Researcher: The target is the chemotaxis protein CheW from Pseudomonadota: MTDLIATQRSAASVSPTVAEPAQYLTFMLGGEAFAIGILSIKEIIEYQGLTTVPMMPECVRGVINLRGAVVPVIDLQARLGRRSSEVTKRTCIVIVEVQGEDERQVVGVVVDVVNEVLEIAPADIEPAPTFGARIRTDFIAGMGKVRGKFVILLDVDTVLAIADELIGRAGAAHEPAVALT

The starting minibinder is: DEEDEEDEAGALFVRIMRRTARSHYRNYFRRLRRRGLSDEEAEAEAMELAAEYFGAERFLFYMFGQ

Modelled complex:
Amino acid sequence: MTDLIATQRSAASVSPTVAEPAQYLTFMLGGEAFAIGILSIKEIIEYQGLTTVPMMPECVRGVINLRGAVVPVIDLQARLGRRSSEVTKRTCIVIVEVQGEDERQVVGVVVDVVNEVLEIAPADIEPAPTFGARIRTDFIAGMGKVRGKFVILLDVDTVLAIADELIGRAGAAHEPAVALT
Amino acid sequence: DEEDEEDEAGALFVRIMRRTARSHYRNYFRRLRRRGLSDEEAEAEAMELAAEYFGAERFLFYMFGQ
């Protein structure tokens, strides 16, 4: 029973995960198209004022209160070594969950505008270029070919690897109840 | 104009999050099936895991909301 029928049905069914294109949210940073896998996304919200946090890396815009949780917000442009994003009506924060050392962490990233969700088959993903890259190659999961154009696929776990330290500092700064006496 | 842009952005966010919620559900379902759960068991557990990930009210809105 299980060997013959399950094997044939498993062979027909098992391949769907390998053959199924991964899905990505595409967005813009400084006029260039980027993407992250949608399995990391928890929420998308409009950009609003942030609480600044002292002693944070340059790429940290601040923190927000997301339904009682303190979430650090990263300027993704600045994290990639570029000028910080300018805030416009289209600016939004993509809330992502990334893998920290021991636990998953929730971080917001500022993007200039979100575009759409696309499916990109593994066969349409090329390795990051080894020369001429303006972004650290360990931040790049690959180059997706979409409609004759390339989209830079980011490795969010690597890009946001400092999330553990940011979470600790963001929690300390969320409430101004710290006494200095 | 400004109201129209906010309505369009809101609709876009919902479309993106519906695709996202469906993808999480399918990913949980496939992983649970690989671990040996039946279709019915995997469906129920995947729904609960996805609801936990997004928050139950938001997950239901993304998957089934109007």

Modeller: All structures and binding effects here are model predictions, not experimental findings.

Researcher: In the binder's first helix, N27 rests against target L39. Would N27->H count as affinity maturation?

Modeller: Yes, it matures predicted affinity, and this design becomes the incumbent. H27 keeps the same partner, and its flat ring may cover the leucine better than a small amide does.

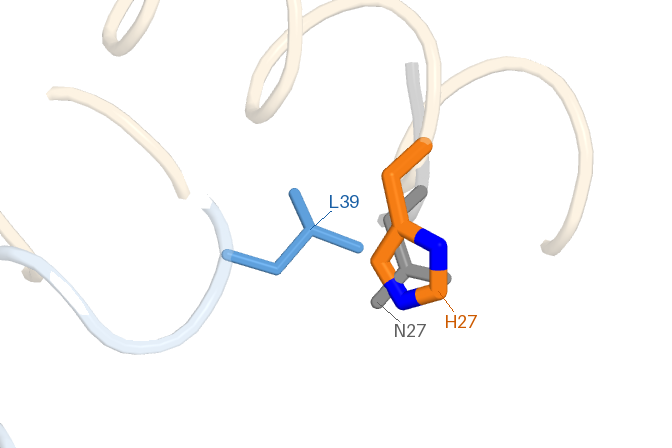
Binder N27->H beside target L39, with the old side chain gray, the new one orange and target residues blue. Each close-up shows one of several predicted models, with close polar atoms joined by dashes; only those that persist from model to model count as bonds in the text.

Researcher: Next come E5->P, H24->R, Y53->F and A56->P. Binder E5 grazes target K89, and A56 has no steady partner. H24 packs on target L39 and hydrogen-bonds to its backbone. Y53, in the second helix, lies against target I41 and K42 and hydrogen-bonds to the backbone from L39 to K42. Is this bad news for binding?

Modeller: Neither good nor bad in the predictions, so the incumbent stays. Neither proline engages the target, and R24 reproduces the histidine's contacts. F53 loses the bonds to target L39, S40 and I41, but keeps its packing and backbone bond to K42 and also meets E97.

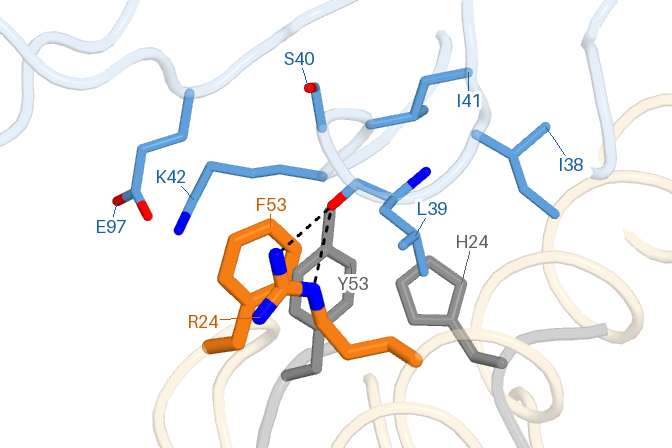
Binder Y53->F and H24->R with target I38, L39, S40, I41, K42 and E97.

Researcher: Binder A21, in the first helix, makes no lasting target contact. Is the A21->V design a stronger binder?

Modeller: No, it is predicted to bind about as well and is set aside. V21 finds no partner either. Binder M17 loses its packing on target I41 and I44, and Y53 its bond to I41, at no evident cost.

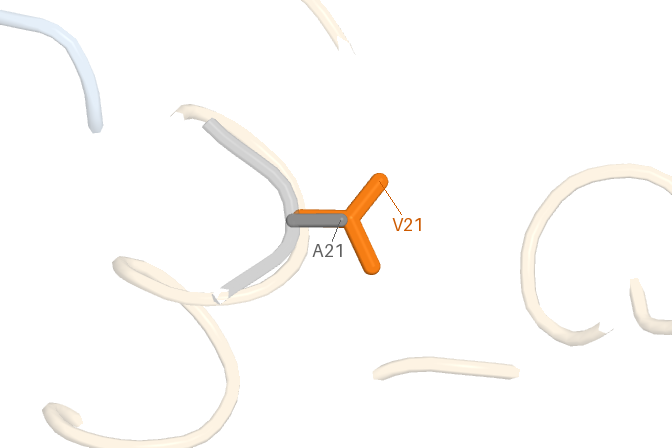
Binder A21->V, with no target residue near enough to draw.

Researcher: Binder E2 forms a salt bridge with target K89, and loop residue G36 brushes target L4. E2->Y with G36->W: good idea or bad?

Modeller: Bad idea; predicted binding drops. Y2 only skims K89, and W36 has no steady partner. The lost charge pair could be responsible, as could a bulky residue replacing a flexible loop glycine.

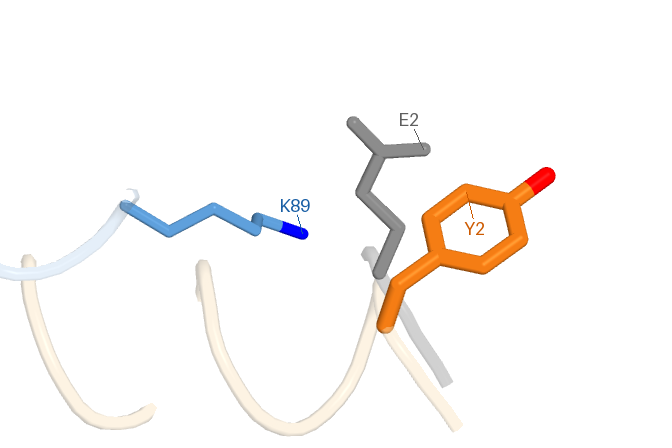
Binder E2->Y beside target K89.

Researcher: Binder L12 lightly touches target V114 and N115, while L37 and E41 have no steady partners. R58, in the third helix, packs and forms a salt bridge with target E43, near the like-charged R67. Briefly: L12->Q, L37->F, E41->R and R58->K, and binding?

Modeller: They impair it in the predictions. Q12 gains hydrogen bonds to the target backbone at V114 and N115, while F37 and R41 stay unengaged. K58 keeps the salt bridge but loses the packing, which may matter, though no replacement can be singled out.

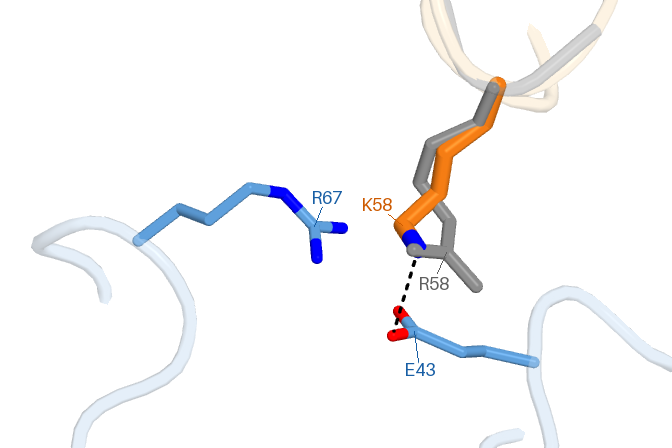
Binder R58->K with target E43 and R67.

Researcher: Binder E5 skims target K89, and Y53 sits on target I41 and K42. Is E5->S with Y53->E an upgrade?

Modeller: No, a large predicted downgrade, with no reliable bound arrangement to inspect. Since position 5 tolerated proline, I suspect E53, which removes the ring and puts a charge where hydrophobic packing was.

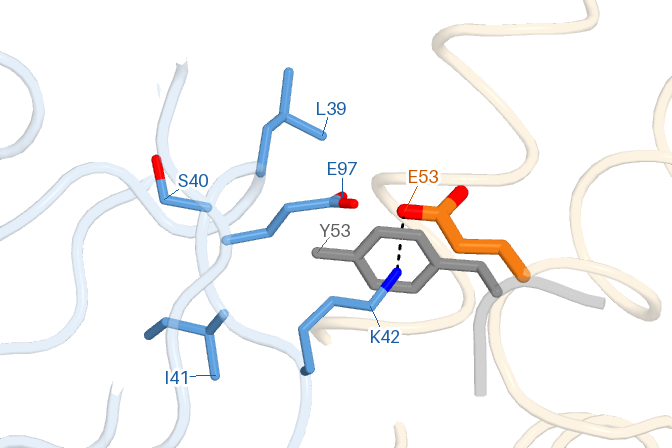
Binder Y53->E with target L39, S40, I41, K42 and E97.

Researcher: Now E2->P, L12->P, F13->L and R58->Y. Binder F13, in the first helix, covers target I44, I45, C92 and V114. E2 and R58 pair with target K89 and E43, and L12 grazes V114 and N115. Does this mature affinity?

Modeller: No, it erodes predicted affinity. Both salt bridges go: neither proline holds a contact, and Y58 leans on target R67 instead. L13 retains only I44 and C92. Binder I16 loses target L25, I44 and V114, perhaps because P12 distorts the helix. New contacts from binder R19 and R30 apparently cannot compensate.

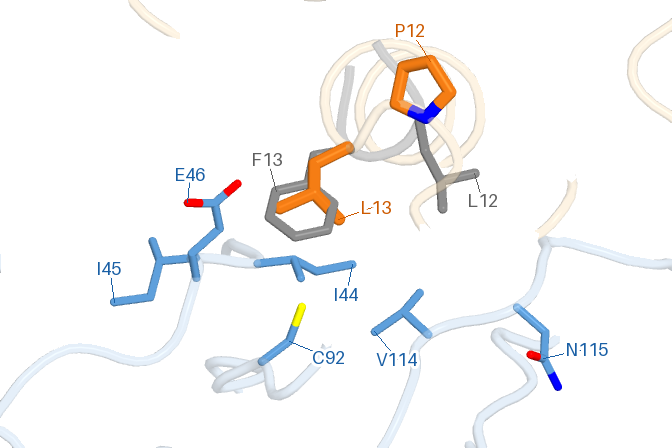
Binder F13->L and L12->P with target I44, I45, E46, C92, V114 and N115.

Researcher: Binder S23 hydrogen-bonds to target Q23 and touches I38. H27 rests on target L39, R58 pairs with E43, and R34 has no steady partner. Are S23->T, H27->Q, R34->S and R58->L bad news?

Modeller: Yes, very bad news for predicted binding. T23 keeps its contacts and S34 gains none, but Q27 and L58 hardly reach the target. The binder shifts, and its T20 leaves target I41. Losing both the ring and the salt bridge plausibly loosens it.

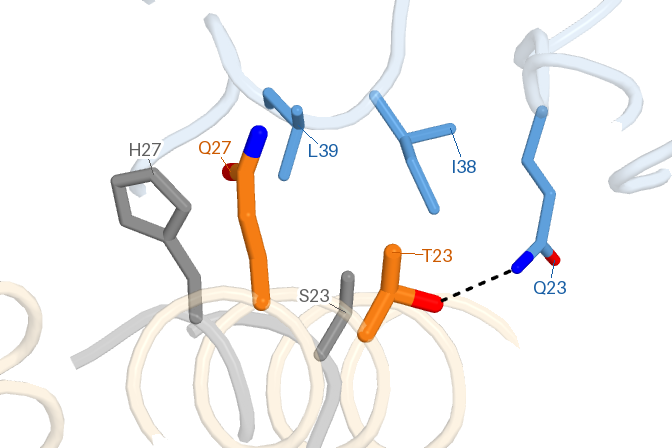
Binder S23->T and H27->Q with target Q23, I38 and L39.

Researcher: Binder S38, in a loop, and E41, in the second helix, lack steady target contacts. Does S38->L with E41->L make a stronger binder?

Modeller: No, it is expected to bind about as well, and the incumbent stands. Binder R30 gains packing on target E20, but neither leucine engages, so the added hydrophobic surface probably goes unused.

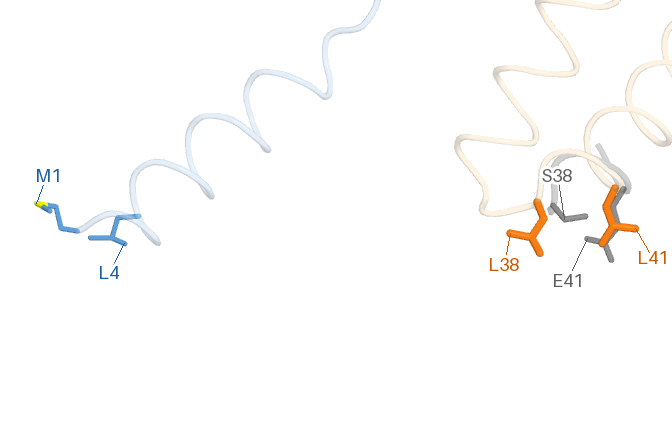
Binder S38->L and E41->L with target M1 and L4.

Researcher: Binder F13 covers target I44, I45, C92 and V114, and S23 contacts target Q23 and I38. F13->R with S23->A: good idea or bad?

Modeller: Good idea; predicted affinity rises, and both enter the incumbent. R13 gives up C92 and V114, keeps I44 and I45, and reaches E46. Arginine may suit a hydrophobic patch bordered by an acid. A23 loses the Q23 bond but keeps I38, and alanine favors helices. Either could explain the gain.

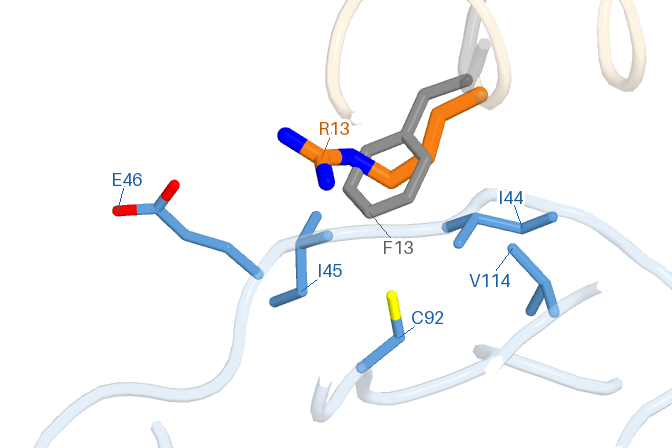
Binder F13->R with target I44, I45, E46, C92 and V114.

Researcher: Binder Y53 still holds the target's L39 to K42 stretch, while L60, in the third helix, has no lasting partner. Briefly: Y53->F with L60->R, and binding?

Modeller: No predicted effect, so neither is kept. F53 again sheds hydrogen bonds and adds packing on target E97, and R60 stays unengaged.

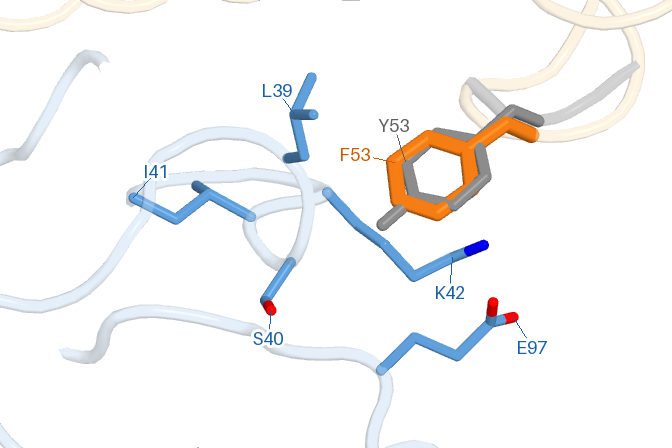
Binder Y53->F with target L39, S40, I41, K42 and E97.

Researcher: Binder R58 now packs on target R67 as well as pairing with E43, which binder Y62 just brushes. Is R58->K with Y62->F an upgrade?

Modeller: No, a predicted downgrade. K58 keeps its salt bridge and packing with E43 but stops packing on R67, and F62 loses touch. Every design replacing R58 has fared worse, suggesting that arginine's broad tip matters beyond its charge, though it never changes alone.

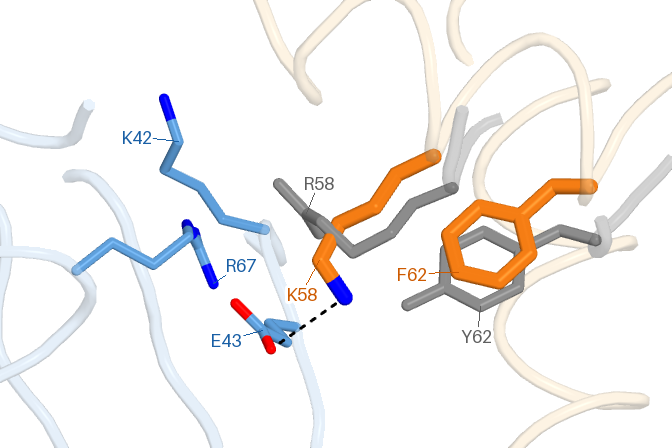
Binder R58->K and Y62->F with target K42, E43 and R67.

Researcher: Would Y53->F alone, removing the hydroxyl beside the target's L39 to I41 backbone, mature affinity?

Modeller: No, predicted affinity stays flat, and the incumbent keeps tyrosine. F53 packs on target I41, K42 and E97 and retains the K42 backbone bond. The hydroxyl seems dispensable, perhaps because its bonds only repay the cost of shedding water.

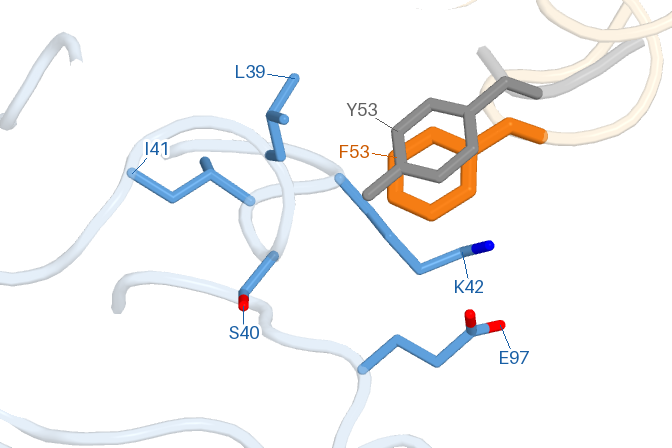
Binder Y53->F alone, with target L39, S40, I41, K42 and E97.

Researcher: Binder Y25, in the first helix, has no steady target contact. Is Y25->F bad news?

Modeller: Neither good nor bad for modelled binding, and it is not kept. F25 is equally uninvolved, so the target probably never senses the change.

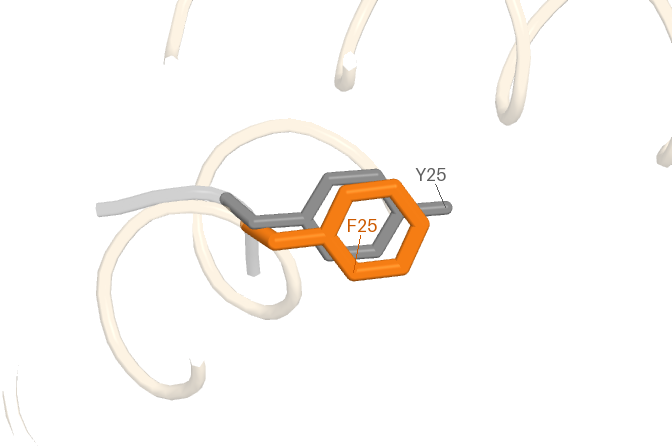
Binder Y25->F, with no target residue within drawing range.

Researcher: Binder R19, in the first helix, lies on target V117, and F54, in the second, on target K42. Does R19->G with F54->L bind more strongly?

Modeller: No, it is predicted to be weaker. G19 leaves V117 and only grazes I38, while L54 still meets K42. Binder R13 and R26 gain contacts, but M17 and Y53 lose target I41. Glycine may destabilize the helix, or leucine may support the neighboring packing less well.

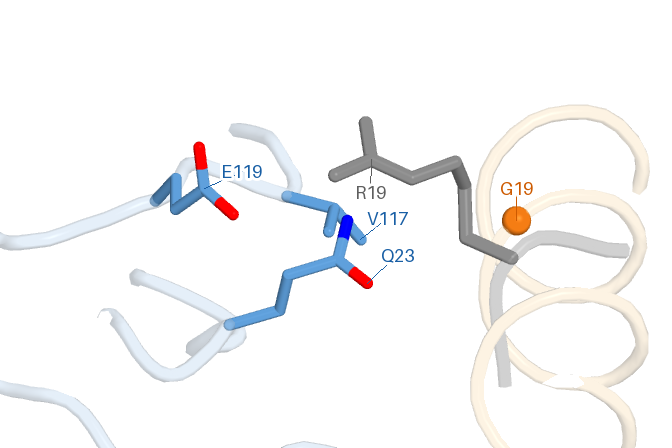
Binder R19->G with target Q23, V117 and E119.

Researcher: Binder R19 touches target V117, T20 touches I38 and I41, H24 holds L39, and Y53 sits on I41 and K42. R19->S, T20->A, H24->R and Y53->F: good idea or bad?

Modeller: Good idea; predicted affinity rises, and all four enter the incumbent. S19 keeps target V117, A20 keeps only I38, R24 preserves the L39 contacts, and F53 behaves as before. Binder A23 loses target I38. R24 and F53 appeared in neutral designs, hinting at the smaller residues at 19 and 20, but the contacts don't explain the gain.

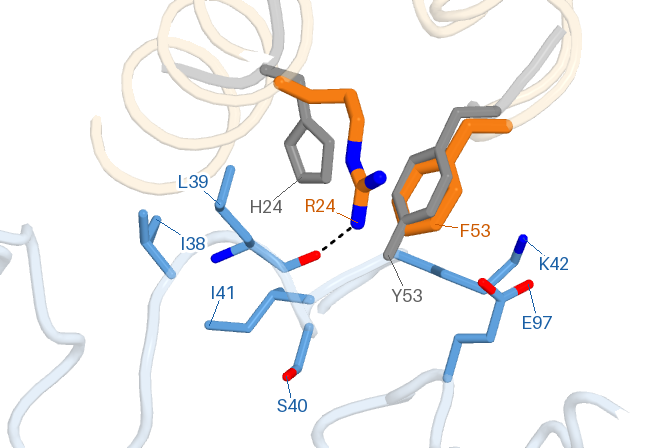
Binder Y53->F and H24->R with target I38, L39, S40, I41, K42 and E97.

Researcher: Which design is best overall?

Modeller: That last one, which has a confidently modelled interface and is predicted to bind far better than the start. It carries F13->R, R19->S, T20->A, S23->A, H24->R, N27->H and Y53->F: DEEDEEDEAGALRVRIMRSAARARYRHYFRRLRRRGLSDEEAEAEAMELAAEFFGAERFLFYMFGQ

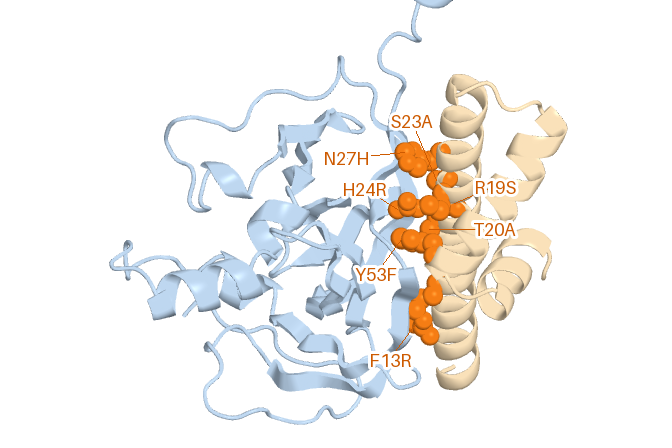
The final complex, with the target pale blue, the binder pale orange and side chains that differ from the start as orange spheres.

Researcher: What does this target want from a binder?

Modeller: The predictions favor a first helix that lays hydrophobic I16 and M17 across the target's patch around I44, with R13 forming a salt bridge to target E46. Small side chains suit binder positions 19, 20 and 23. Target L39 takes histidine at 27, the only gain traced to a single replacement, and histidine or arginine at 24.

They also favor aromatic rings at binder 53 and 54 against target K42, with the hydroxyl at 53 optional. Binder R58 pairs with target E43, while E2 and R30 pair with target K89 and E20.

Avoid an acid at 53, replacing E2 or R58, and proline at 12 or glycine at 19, though each of those warnings comes from combined replacements. Extra hydrophobic bulk away from the interface brings no predicted benefit.